Side-chain replacements in a minibinder against a site-specific integrase

The target is a site-specific integrase from Lachnospiraceae, possibly a single domain of it: MAVMKNQKTGMWEVRTYYKDWTGTRRQKTKRGFAKKSEAQEWERAFKLKDEMNINMKFKDFAELYLSDIQPRIKYNSFLTKKHIIETKILPYFGRRKLNEIRPADVIQWQNEIMKLKSNKTFL

The starting binder has 89 residues: EKEEEREEKRERIEEFQEAFRELKERFEEIIIDIIEEIIKIEKKEDDKDKDDKKRKKIKKMYKLFIFVEIFDAIFDFFFYFFKYIKKNQ

Computed backbone of the complex, before any changes:
């Protein structure tokens, strides 16, 4: 069962399996739910992020993501995620369509936000 | 024909896997560096300025917290993104 009560804390947690974007099986654990229903809703939401149009612009996709997570997390956490996306991701990718992003673009973006000198000489 | 498309998709997925493995490694290295800085602050034997030592530690712990939040947000967002493109192909 993916939803379990932590006997030490009395709080609910979710342990669920998924395949990451690479095809590798991963486990996601979310802890600290006061109610079983909250844990079940989180698991349902985690599994329902899909079935979208890859032709949309990345900035519009970011709005979709934020809209999807907003009712499931605390407001301050939502604001934090929104701020990070708007400052660390969208300046680089926001004008592109989802299908225009390549692995090399991700590597270049990493180099820019991490400011690693060895990768700059590579470019 | 379907086999060629699956193989091409698998190769593309492998390329993204490598890029995000590198991302994960870079984040982990930075996290370790910050933790090492905090440990160095704890090991300093300067007793005459304990408030300054505490202030420096709190500043580094806040930096660590912020960086972990950035890592979590980025990884969760891009995981959502890749699930999206895999299911809508």
């Amino acid at each position: 069962m993916a939803v379990m009560k932590n006997q030490k804390t009395g709080m609910w947690e979710v342990r669920t399996y998924y395949k990451d974007w690479t095809g590798t099986r991963r486990q996601k654990t979310k802890r600290g739910f006061a109610k079983k229903s909250e844990a079940q809703e989180w698991e349902r939401a985690f599994k329902l992020k899909d079935e979208m149009n890859i032709n949309m612009k990345f900035k519009d996709f970011a709005e979709l993501y934020l809209s999807d997570i907003q009712p499931r997390i605390k407001y301050n956490s939502f604001l934090t995620k929104k701020h990070i996306i708007e400052t660390k991701i969208l300046p680089y990718f926001g004008r592109r369509k989802l299908n225009e992003i390549r692995p090399a673009d991700v590597i270049q973006w990493q180099n820019e936000i991490m400011k690693l000198k060895s990768n700059k000489t590579f470019l | 024909e379907k086999e060629e498309e699956r193989e091409e998709k698998r190769e593309r997925i492998e390329e993204f896997q490598e890029a995000f493995r590198e991302l994960k490694e870079r984040f982990e290295e930075i996290i370790i560096d910050i933790i090492e800085e905090i440990i160095k602050i704890e090991k300093k034997e300067d007793d005459k300025d304990k408030d300054d030592k505490k202030r420096k530690k709190i500043k580094k712990m806040y930096k660590l917290f912020i960086f972990v939040e950035i890592f979590d947000a980025i990884f969760d967002f891009f995981f959502y993104f890749f699930k999206y493109i895999k299911k809508n192909q």

The site is largely helical and hydrophobic. The binder's first helix runs past target Trp21, Pro103, Val106, Gln110 and Met114. Its second helix meets target Lys81 and Ile84 and lays aromatic side chains against a patch formed by Phe58, Phe61, Tyr65, Ile89 and Leu98. All structures and outcomes here are computed from models of the interface, not measured. Every replacement is in the binder, and each mutant is built on and compared with the running best, initially the starting sequence.

1. Phe20→Val shortens a side chain that rests against target Val106. Predicted affinity is lower. Valine makes no consistent contact, probably because it cannot span the gap that the ring bridges in this pose.

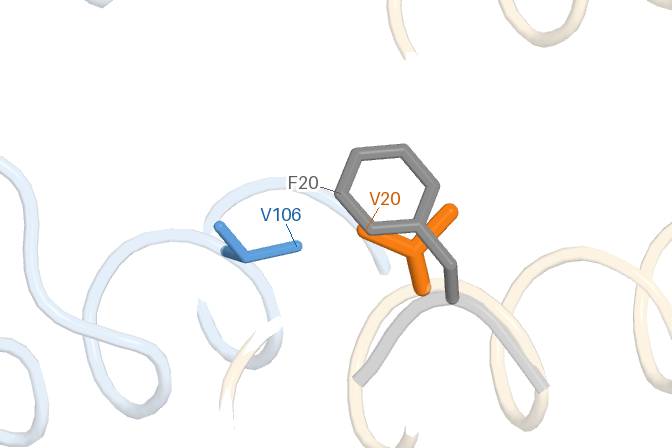
Phe20→Val beside target Val106, with the old side chain gray, the new one orange and target residues blue. Throughout, dashed lines are the polar contacts of just the one model drawn; only those that persist from model to model count as bonds in the text.

2. Asp76→Phe + Phe82→Asn replaces a hydrogen-bond partner of target Tyr65 and a ring with no regular target contact. The predicted loss is large, and the binder cannot be placed reliably. Phenylalanine cannot supply the hydrogen bond, but either replacement could be responsible.

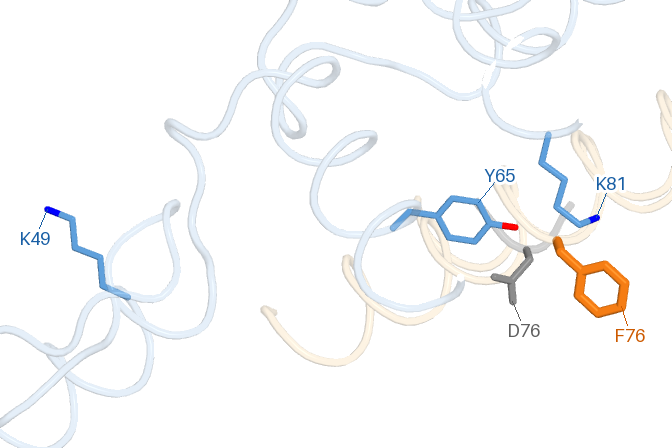
Asp76→Phe with target Lys49, Tyr65 and Lys81.

3. In Gln17→Leu + Phe81→Tyr, the glutamine has no lasting target contact, while the phenylalanine sits among target Phe58, Phe61 and Leu98. Computed binding goes down. Leu17 stays clear of the target, and Tyr81 keeps the ring's neighbours and adds a hydrogen bond to the Leu98 backbone. That bond may not repay the cost of burying a hydroxyl, though Leu17 could also contribute.

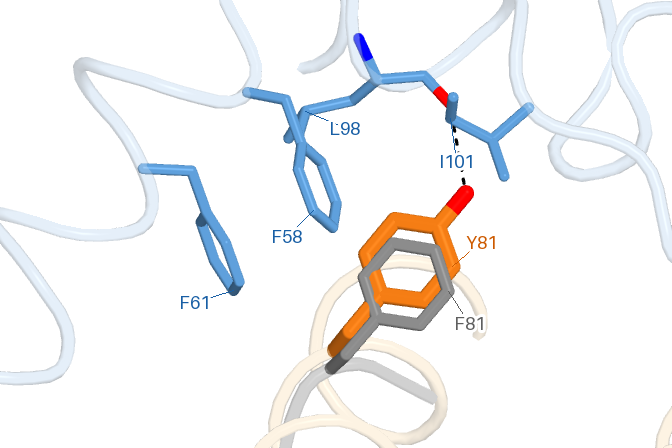
Phe81→Tyr among target Phe58, Phe61, Leu98 and Ile101.

4. Ile74→Ala trims a side chain lying against target Trp109. This mutant is expected to be a stronger binder and becomes the running best. Alanine still reaches the tryptophan, while binder Glu22 gains contact with target Ile107 and binder Asp33 forms a salt bridge with target Lys117. The smaller side chain may let the helices settle more closely onto the target.

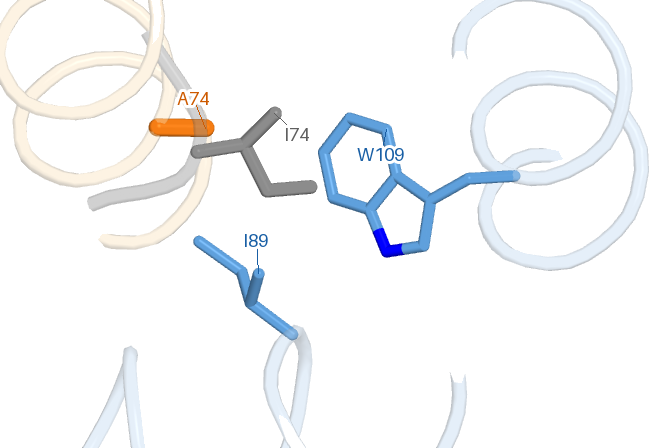
Ile74→Ala near target Ile89 and Trp109.

5. Phe16→Ile alters a contact with target Trp21, Arg102 and Pro103. It is predicted to weaken binding. Isoleucine retains Trp21 and Pro103 but loses Arg102, suggesting that a broad, flat ring covers this surface better than a branched chain.

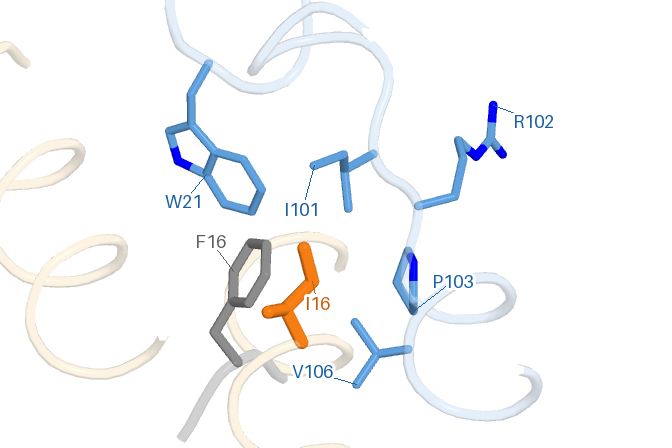
Phe16→Ile with target Trp21, Arg102 and Pro103.

6. Ala73→Val enlarges a residue facing target Lys81 and Ile84. The result is a predicted loss. Valine additionally reaches target Ile85, but binder Ala19 loses its backbone hydrogen bond to target Gln110, and binder Arg26 leaves target Met114. Extra bulk at this close approach seems to disturb the seating of the other helix.

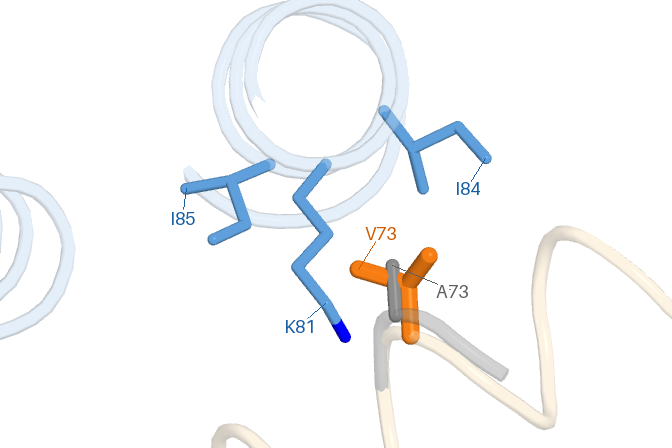
Ala73→Val facing target Lys81, Ile84 and Ile85.

7. Phe16→Ile + Tyr80→His changes the ring beside target Trp21, Arg102 and Pro103 and the one against target Phe61, Tyr65 and Asp68. Computed binding falls sharply, leaving no trustworthy model of the complex. Ile16 is already unfavourable alone, and shrinking both rings may remove too much support. The effect of His80 alone is unknown.

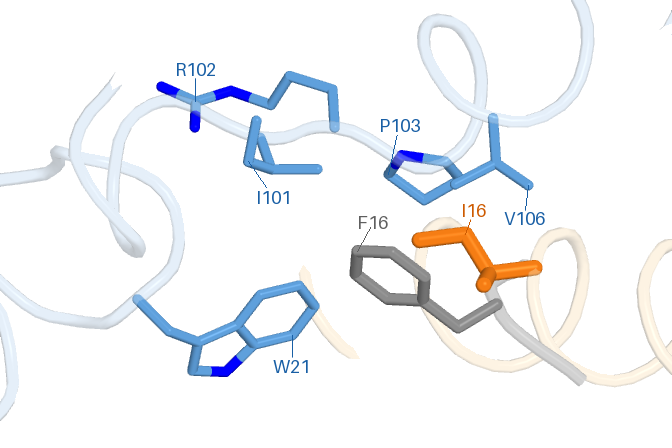
Phe16→Ile overlaid on the earlier pose, near target Trp21, Arg102 and Pro103.

8. Glu5→Arg + Ala73→Pro replaces a salt-bridge partner of target Arg26 and the alanine facing target Lys81 and Ile84. Predicted affinity is much lower, and the binder's position becomes uncertain. Both changes are plausible causes: arginine brings like charges together, and proline interrupts a helix's backbone hydrogen bonding.

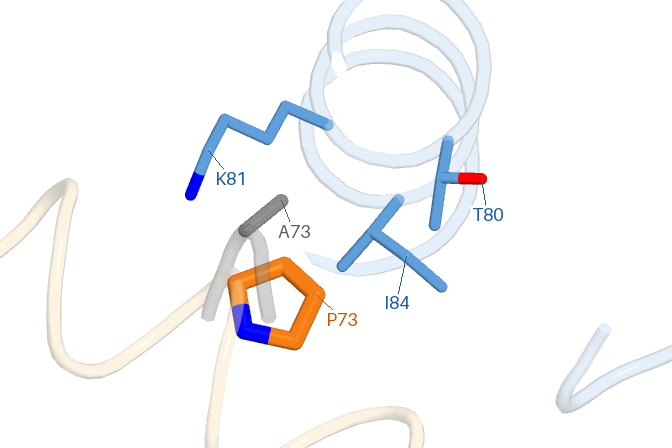
Ala73→Pro beside target Thr80, Lys81 and Ile84.

9. Phe77→Leu + Phe81→Ile makes neighbouring aromatic residues aliphatic. Both touch target Phe58 and Phe61; Phe77 also meets target Ala62, Tyr65, Ile85 and Ile89, and Phe81 meets Leu98 and Ile101. A weaker binder is expected. Leu77 loses Phe61 and Ile89, Ile81 loses Ile101, and the binder moves on the target. Hydrophobicity without the rings' size and shape appears insufficient here.

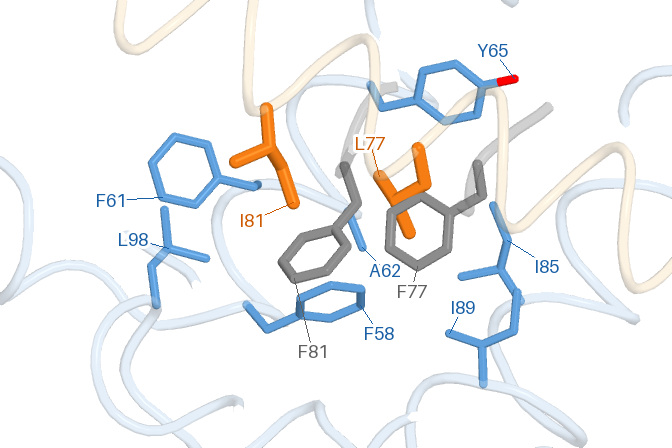
Phe77→Leu + Phe81→Ile against target Phe58, Phe61, Tyr65, Ile89 and Leu98.

10. Phe27→Val + Phe81→Ile removes the ring against target Ile113 and Met114 together with the one against target Phe58, Phe61, Leu98 and Ile101. Computed binding drops. Val27 only grazes target Gln110, Ile81 falls short of Ile101, and the binder is repositioned. Lost hydrophobic contact on both helices probably accounts for this.

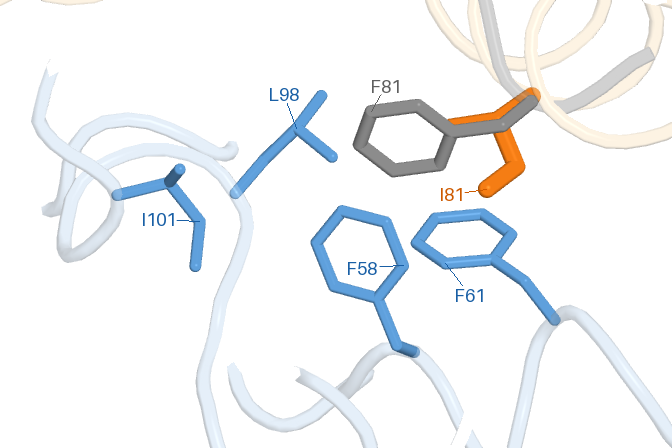
Phe81→Ile with target Phe58, Phe61, Leu98 and Ile101.

11. Lys9→His + Phe16→Ser concerns a lysine that skims target Trp21 and the ring that covers target Trp21, Arg102 and Pro103. The pair is predicted to weaken binding. His9 has no regular partner, and Ser16 keeps only a slight contact with Trp21. Losing the ring is the likelier cause, given the result with Ile16 alone.

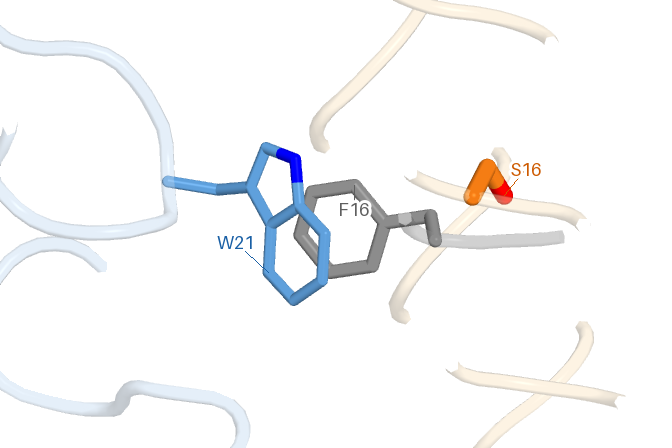
Phe16→Ser beside target Trp21.

12. Arg26→Ala + Asp72→Ser shortens two charged residues. Binder Arg26 lies along target Gln110 and Met114 and hydrogen-bonds to Asn111, while binder Asp72 pairs with target Lys81. Predicted affinity is lower. Ala26 merely brushes Met114, and Ser72 scarcely meets Lys81. The missing polar interactions offer a likely explanation, although their shares cannot be separated.

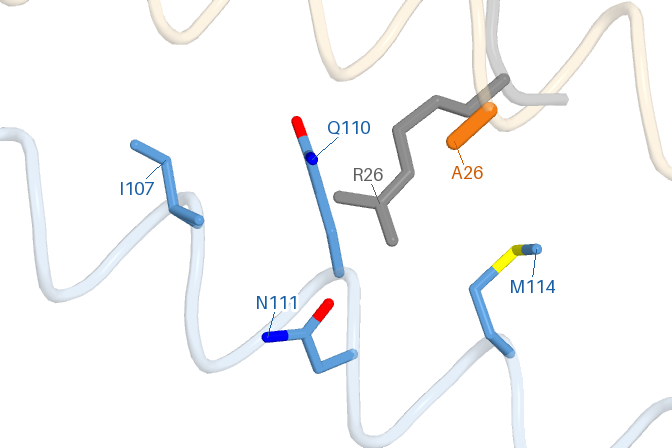
Arg26→Ala near target Gln110, Asn111 and Met114.

13. Glu15→Gln + Leu23→Trp changes residues touching target Pro103 and target Trp109 and Gln110, respectively. There is a predicted loss. Gln15 leaves the proline, and Trp23 makes a backbone hydrogen bond to Gln110 without reproducing the leucine's side-chain contacts. The indole may be too large for this space, though the glutamine may also matter.

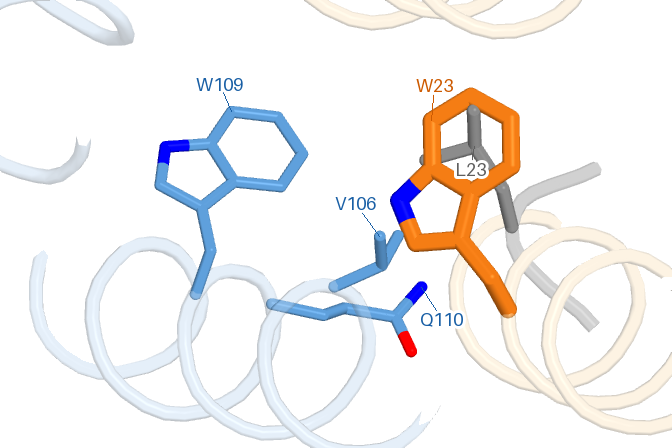
Leu23→Trp with target Val106, Trp109 and Gln110.

14. Lys63→Phe replaces a hydrogen-bond donor to the backbone of target Lys117. Computed binding goes down. The ring finds no stable partner, and binder Phe67 loses target Phe122. This edge of the site appears to suit a flexible chain with a polar tip.

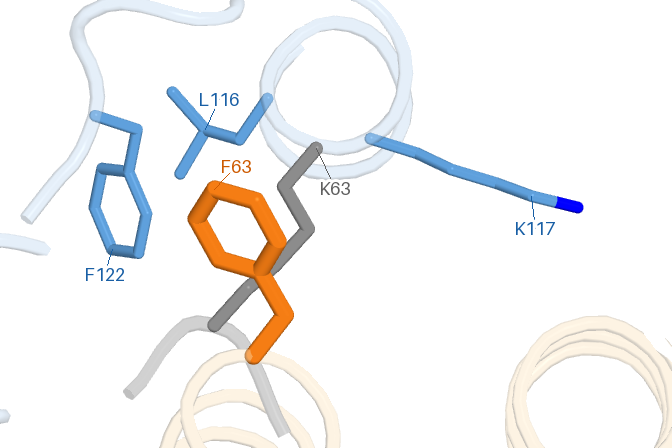
Lys63→Phe near target Leu116, Lys117 and Phe122.

15. Glu22→Asp + Tyr84→Phe trims a residue touching target Ile107 and another that hydrogen-bonds to target Asn53 while contacting Phe61, Leu64 and Leu98. The mutant is expected to bind more weakly. Asp22 loses Ile107 and only just reaches target Gln110. Phe84 keeps the hydrophobic contacts but lacks the bonding hydroxyl. Either loss could explain the result.

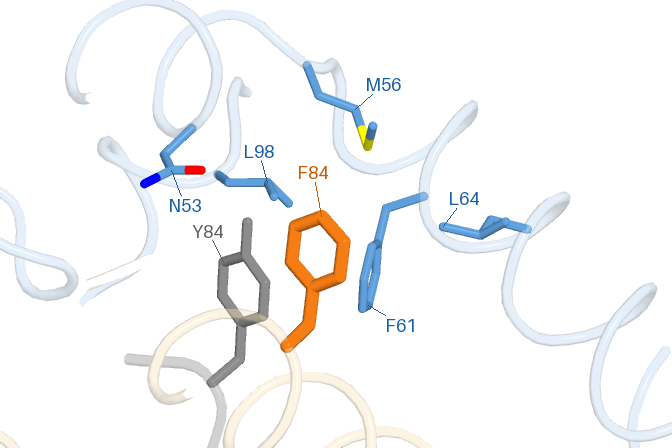
Tyr84→Phe with target Asn53, Phe61, Leu64 and Leu98.

16. Tyr80→His + Asn88→Met replaces the ring against target Phe61, Tyr65 and Asp68 and a hydrogen-bond partner of target Asn53. Predicted affinity is higher, and both replacements enter the running best. His80 keeps Tyr65 and meets target Trp21 and Thr22, while Met88 lies against target Ile54. The new hydrophobic contact may help, but neither change can be credited alone. His80, also present in mutant 7, is evidently tolerated in this combination.

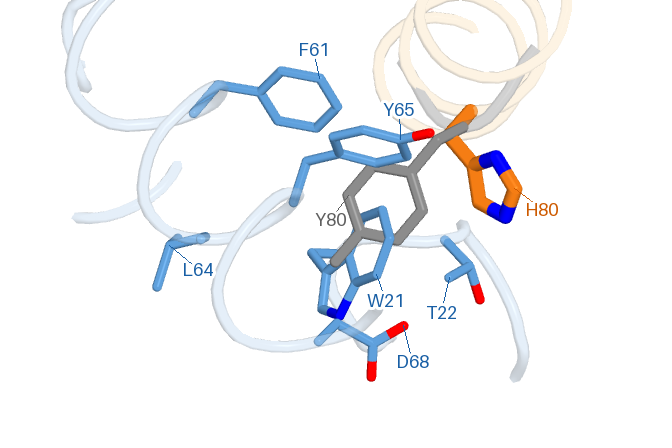
Tyr80→His with target Trp21, Thr22, Phe61, Tyr65 and Asp68.

17. Phe81→Met puts a flexible chain where the ring meets target Phe58, Phe61, Leu98 and Ile101. The predicted loss is large. Methionine misses Ile101, as isoleucine does, and several contacts of the first helix also disappear. This single replacement supports the inference that the pocket needs phenylalanine's rigid, nonpolar shape.

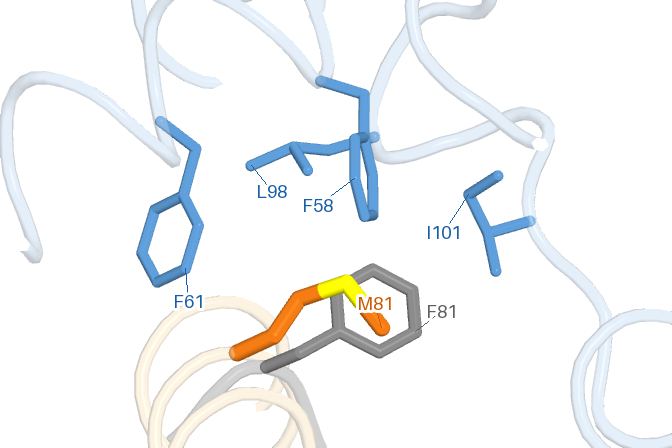
Phe81→Met among target Phe58, Phe61, Leu98 and Ile101.

18. Met88→Asp places a charge at the residue touching target Ile54. A much weaker binder is expected. Aspartate makes no persistent contact, and a short, strongly hydrated side chain is probably a poor match for this hydrophobic surface.

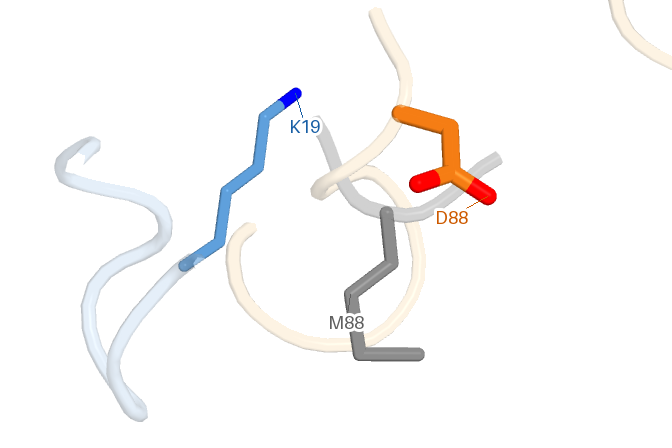
Met88→Asp shown with target Lys19.

19. Phe20→Asn + Phe67→Ile replaces a ring that now has no regular target contact and another lying against target Leu116 and Lys117. The pair is predicted to strengthen binding and joins the running best. Ile67 keeps both neighbours and adds target Phe122, while Asn20 lightly touches target Pro103. The binder reseats, bringing its Ala19 and Leu23 against Pro103. A better overall fit is plausible, but the individual contributions are unresolved. Unlike in mutant 1, Phe20 has no Val106 contact to lose.

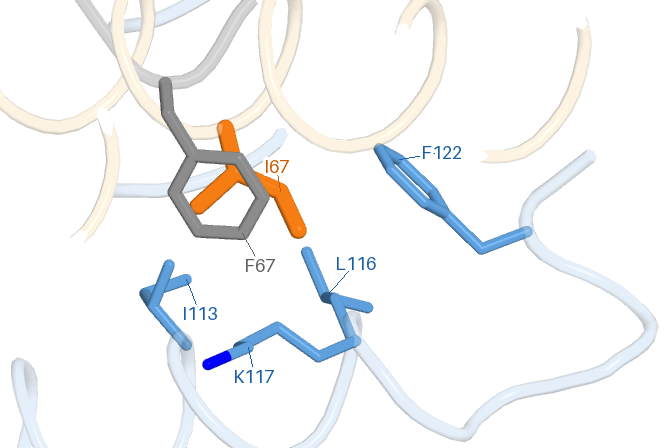
Phe67→Ile with target Ile113, Leu116, Lys117 and Phe122.

The best design overall carries Phe20→Asn + Phe67→Ile + Ile74→Ala + Tyr80→His + Asn88→Met. Its interface is modelled with confidence, and its predicted affinity is much higher than the starting binder's.

Final sequence: EKEEEREEKRERIEEFQEANRELKERFEEIIIDIIEEIIKIEKKEDDKDKDDKKRKKIKKMYKLFIIVEIFDAAFDFFFHFFKYIKKMQ

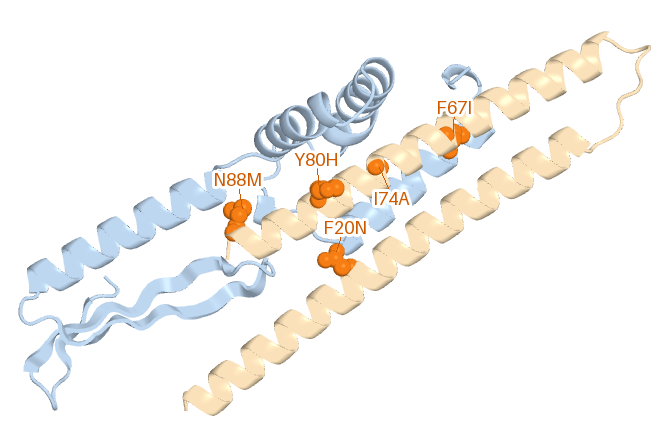
The final complex, with the target pale blue, the binder pale orange and side chains that differ from the start as orange spheres.

The predictions favor an aromatic core, with binder Phe77, Phe78, Phe81 and Tyr84 covering the patch around target Phe58, Phe61, Ile89 and Leu98. The evidence is clearest for phenylalanine at 81. A further ring at binder position 16 suits target Trp21 and Pro103. Alanine is preferred at binder positions 73 and 74, close to target Ile84 and Trp109. Methionine suits position 88, where it finally rests against target Leu98. Binder His80 beside target Tyr65, Ile67 beside target Phe122, and Asn20 are supported only in combination.

Around this core, the models favor keeping polar partners: binder Arg26 for target Gln110 and Asn111, binder Asp76 for target Tyr65, and binder Lys63 for the target backbone around Lys117 and Asn119. They argue against shrinking the rings at binder positions 16, 77 and 81, adding a hydroxyl at 81, crowding 23 or 73, putting proline in the contact helix, or placing an aromatic ring at 63 or aspartate at 88.